The starting design is a 72-residue helical minibinder set against a haloacid dehalogenase from Gammaproteobacteria.

Target: MKNSHTDMYIFLDIDGVFIKEDKLGEQTSLDEDVPTIDAACVEHFADIVTQYEQVKIVISSSWQEAFDLSIIKSRFPDSVSCKIEGVTPILTEPAEFFRHQEVLDYLAMTQATDQPWVAIDDIAEHYPPDVPIVVTNPYEGFDRIAALRLHNFLKAASTKN

Starting binder: SIFLYLALRAAKMLYKKLGKPSDKQIEAGFEEFLKDNGLTEEEAKKLVGEEDFEETRKRFVLSVKRYSAGAQ

All structures and binding outcomes described here are computational predictions, and none comes from an assay.

The binder's first helix supplies most of the interface. Its Tyr5 lies against target Pro35, Trp63 and Phe67 and hydrogen-bonds to Asp15, while its Lys12 and Lys16 meet an acidic patch formed by target Asp13, Glu21 and Asp122. The fourth helix rests along the target's Leu91 to Phe98 stretch.

The likely effect of A69V is that binding gets neither stronger nor weaker. In the fourth helix, valine keeps alanine's contacts with target Pro94 and Ala95 and also reaches Glu96, apparently to little benefit. It is not retained.

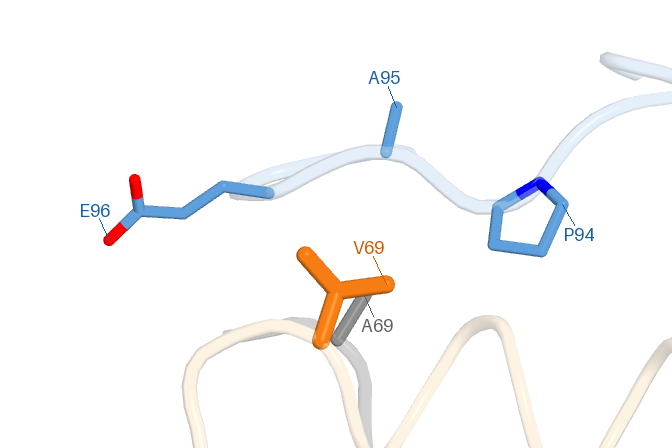
A69V beside target Pro94, Ala95 and Glu96, with the old side chain gray, the new one orange and target residues blue. The close-ups each come from a single predicted structure, whose polar contacts are dashed; some don't hold up in repeat predictions, and the text doesn't count them.

S1V/K12A/L62V is evaluated next, and the prediction is strongly unfavorable. Binder Lys12 gives up salt bridges to target Asp13 and Asp122 and a hydrogen bond to the Asp15 backbone. The binder's N-terminus loses its backbone hydrogen bond to target Ala66, and position 62 leaves target Pro94. Losing the lysine is a plausible cause, though not isolated here.

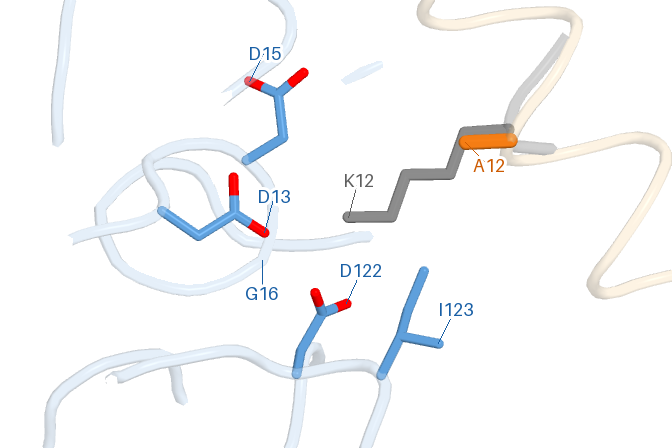
K12A with target Asp13, Asp15, Asp122 and Ile123.

M13S may leave the binder about as potent as the starting design. Serine drops the first-helix methionine's contact with target Glu21, suggesting that it contributes little. Methionine stays.

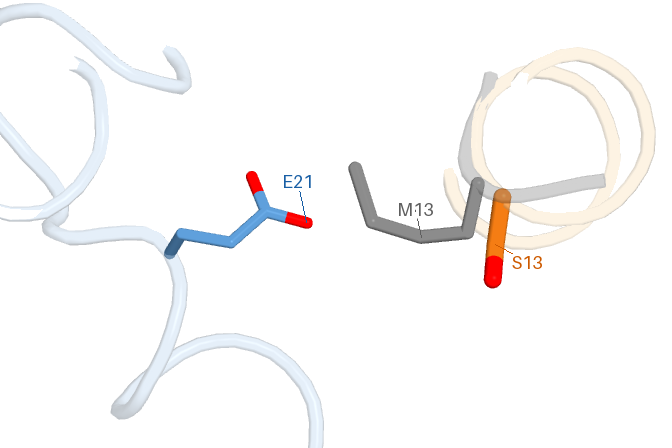
M13S with target Glu21.

Swapping in R66N is predicted to give an equally good binder, and it is not kept. The fourth helix loses a salt bridge to target Glu65, but asparagine still touches target Phe98 and hydrogen-bonds to the backbone of Ala95 instead of Leu91, which may compensate.

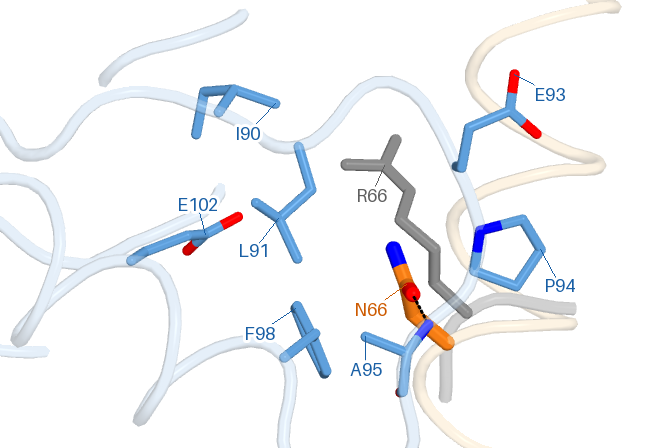
R66N with target Leu91, Ala95 and Phe98.

Following N37D, the modelled complex is about equally stable. The second-helix asparagine only grazes target Leu30, so little seems lost when aspartate makes no lasting contact. The starting design stands.

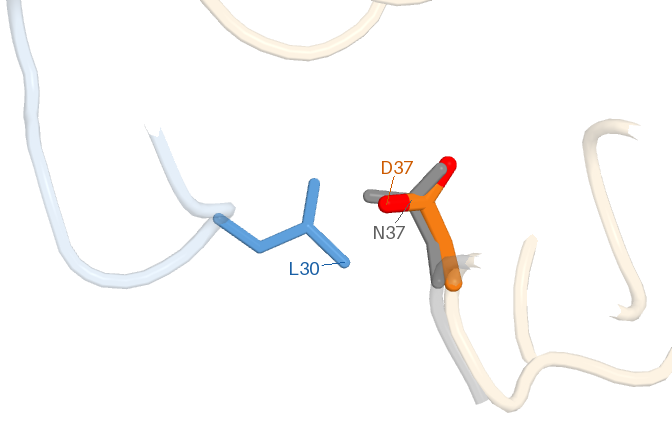
N37D with target Leu30.

The expected effect of G70Y is that binding hardly changes, and glycine stays. Where this tail residue only brushes target Glu96, tyrosine reaches Phe98 and Glu125 and hydrogen-bonds to His126. Binder Tyr67 and Ala69 lose contacts, however, perhaps cancelling the gain.

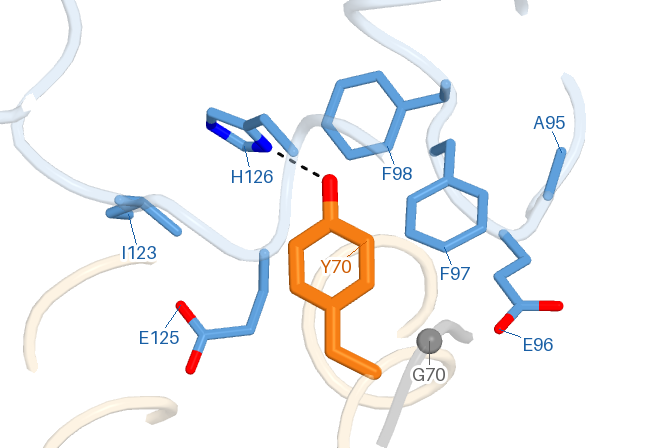
G70Y with target Phe98, Glu125 and His126.

For I2R/K16M/L39I, the computed call is strongly unfavorable. In the first helix, position 2 exchanges contacts with target Asp33 and Pro35 for others, including a salt bridge to Glu32, while position 16 loses its bridges to target Glu21 and Asp122. Loop position 39 still meets target Leu30. The first-helix substitutions seem the likelier causes, but cannot be separated.

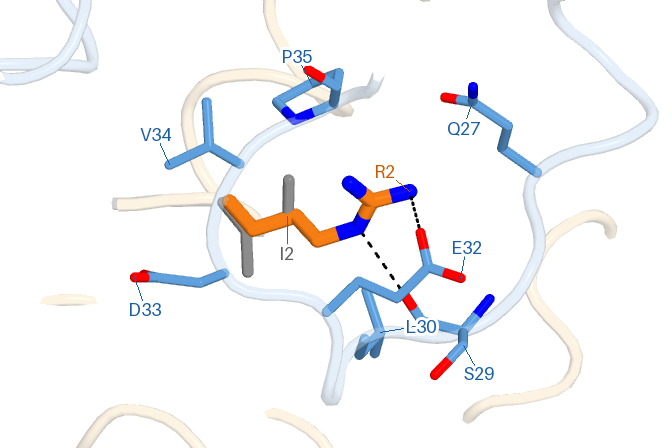
I2R with target Ser29, Glu32, Asp33 and Pro35.

R9M/K58R/G70H is predicted to render the binder more potent, giving the best design so far. In the first helix, a loosely engaged arginine becomes a methionine that settles against target Asp15 and Leu24. In the tail, histidine meets target Glu96 and Glu125, while fourth-helix position 58 stays off the interface. Closer fit at 9 or 70 could explain the gain, though neither is tested alone.

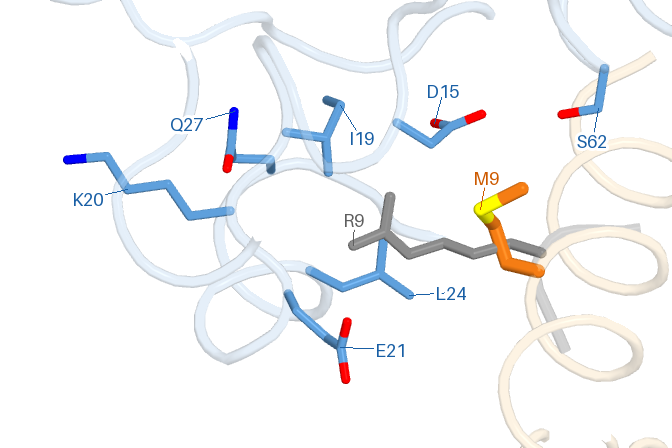
R9M with target Asp15, Ile19, Glu21 and Leu24.

Swapping in L62M is expected to leave binding level with the best design so far. The fourth-helix leucine now spans target Thr92, Glu93 and Pro94, whereas methionine touches only Pro94, so the exact fit seems unimportant. Leucine stays.

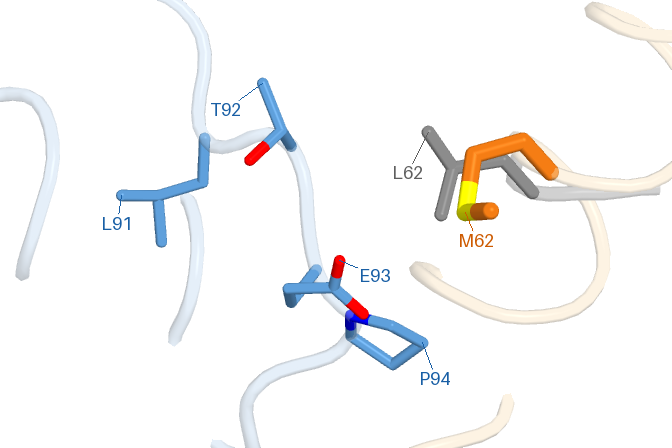
L62M with target Thr92, Glu93 and Pro94.

Following A71V, the predicted complex is more stable, and the substitution is carried forward. Neither residue at this tail position holds a contact with the target. Binder Ile2 regains target Asp33, but the contacts do not really explain the improvement.

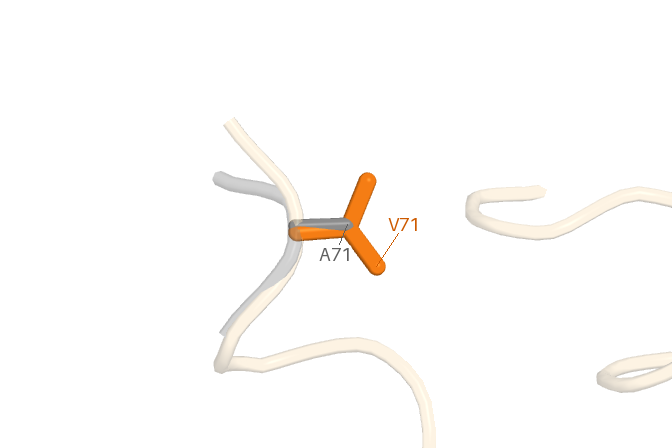
A71V, with no target residue near enough to draw.

The likely effect of R66L is stronger predicted binding, and it too is retained. Leucine forfeits arginine's salt bridges to target Glu65 and Glu102 and its hydrogen bond to the Leu91 backbone, yet stays against Pro94 and Phe98. Given the neutral result for asparagine in the starting design, these rings may favor a compact hydrophobic neighbor, with charge adding little.

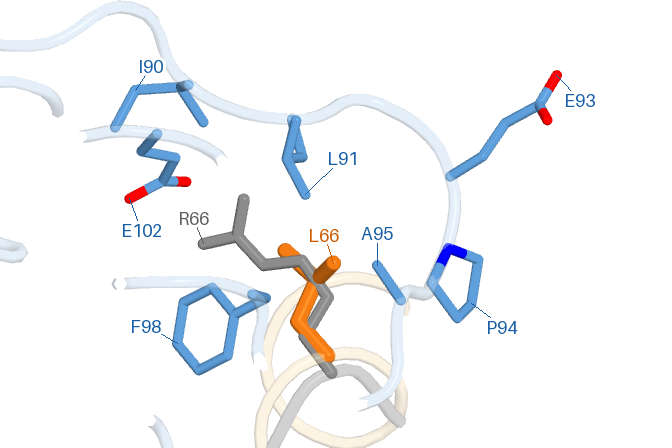
R66L with target Leu91, Pro94, Phe98 and Glu102.

S1H/L6M/K12L is evaluated against this design, and the prediction is unfavorable. Binder His1 preserves the backbone hydrogen bond to target Ala66, and binder Met6 adds target Thr28 to its contacts. Leucine at 12, however, cannot keep the salt bridge to target Asp122 or the hydrogen bond to Asp15. This again implicates the lysine without isolating it.

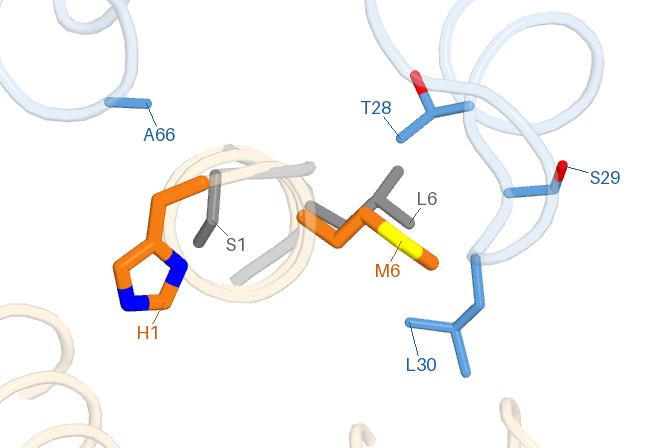
L6M and S1H with target Thr28, Ser29, Leu30 and Ala66.

F3L is expected to render the binder less potent than the best design so far. The first-helix phenylalanine rests on target Leu30, which leucine scarcely reaches, and binder Leu6 also loses target Ser29. The larger ring probably helps hold this target loop.

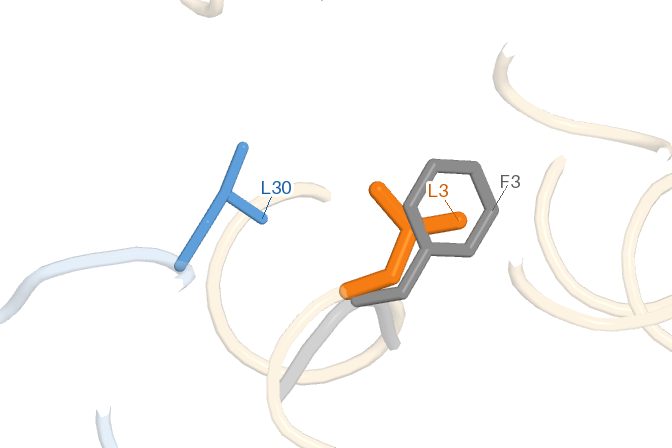
F3L with target Leu30.

Swapping in F3N/L6D/M9L leaves a weaker binder in the prediction. The new polar residues at 3 and 6 abandon target Leu30, while leucine at 9 keeps target Leu24 but not Asp15. Binder Ser1 and Ile2 also lose contacts, suggesting that the start of the helix loosens without its hydrophobic face.

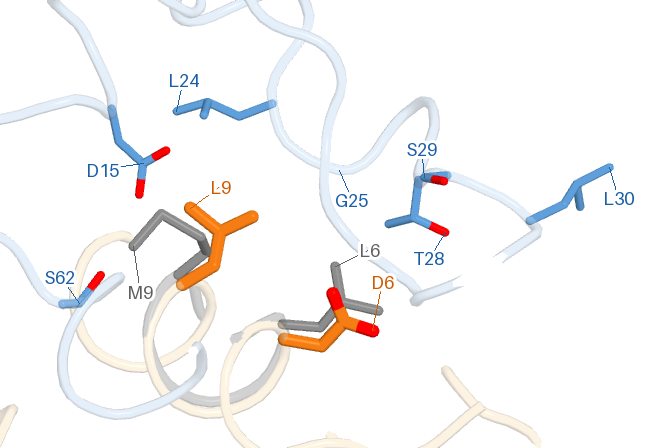
M9L and L6D with target Asp15, Leu24, Ser29 and Leu30.

Following Y5H/K65S/A69L, the modelled complex is far less stable. Histidine stays among target Pro35, Trp63 and Phe67 but loses tyrosine's hydrogen bond and packing with Asp15. In the fourth helix, position 65 loses a marginal contact with target Pro94, and leucine at 69 touches the same residues as the neutral valine. Tyrosine's removal is thus the likeliest cause, though unproven.

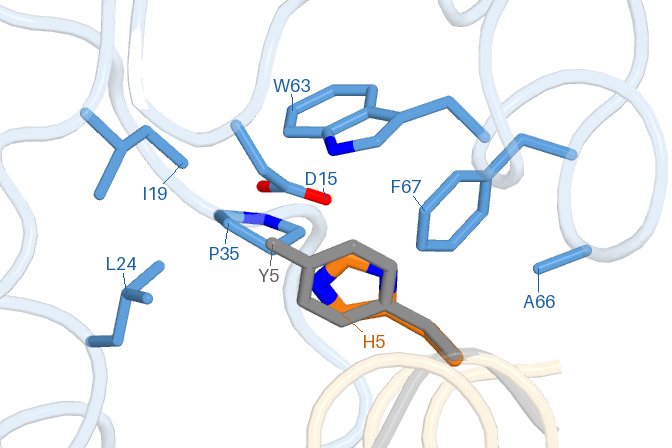
Y5H with target Asp15, Pro35, Trp63 and Phe67.

The predicted effect of Y15S is that binding gets weaker. Serine loses the first-helix tyrosine's contact with target Ile123, and neighboring binder Lys16 loses its salt bridge to target Asp122. The ring may both cover the isoleucine and help position the lysine.

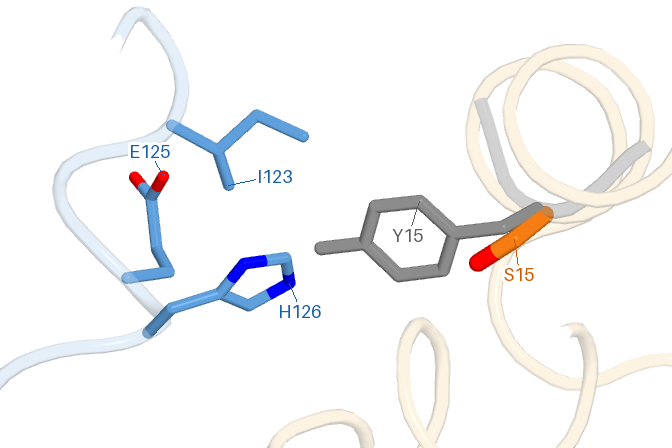
Y15S with target Ile123, Glu125 and His126.

The best design overall carries R9M/K58R/R66L/G70H/A71V. It is predicted to bind far better than the starting design, and its interface is modelled with confidence.

Final binder: SIFLYLALMAAKMLYKKLGKPSDKQIEAGFEEFLKDNGLTEEEAKKLVGEEDFEETRRRFVLSVKLYSAHVQ

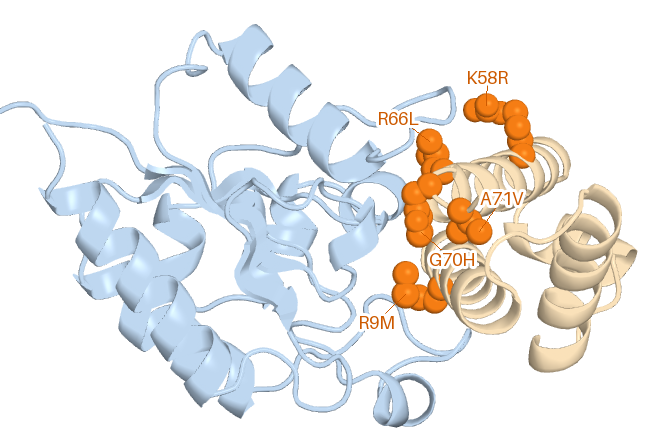
The final complex, with the target pale blue, the binder pale orange and side chains that differ from the start as orange spheres.

Against this target, the predictions favor a first helix that combines hydrophobic packing with well-placed positive charge. Single substitutions support aromatic side chains at binder positions 3 and 15, against target Leu30 and Ile123. Combined substitutions suggest, less directly, keeping binder Tyr5 for its hydrogen bond to target Asp15, hydrophobic residues at 6 and 9, and lysines at 12 and 16 facing the acidic patch around target Asp122.

In the fourth helix, they favor leucine at 66 against target Pro94 and Phe98, even at the cost of salt bridges. In the tail, valine at 71 helps for unclear reasons, and histidine at 70 may contribute. Binder positions 13, 37, 62 and 69 tolerate the single substitutions tried, without gain. The changes to avoid are shrinking the first helix's aromatics, making its hydrophobic face polar and removing its interface lysines.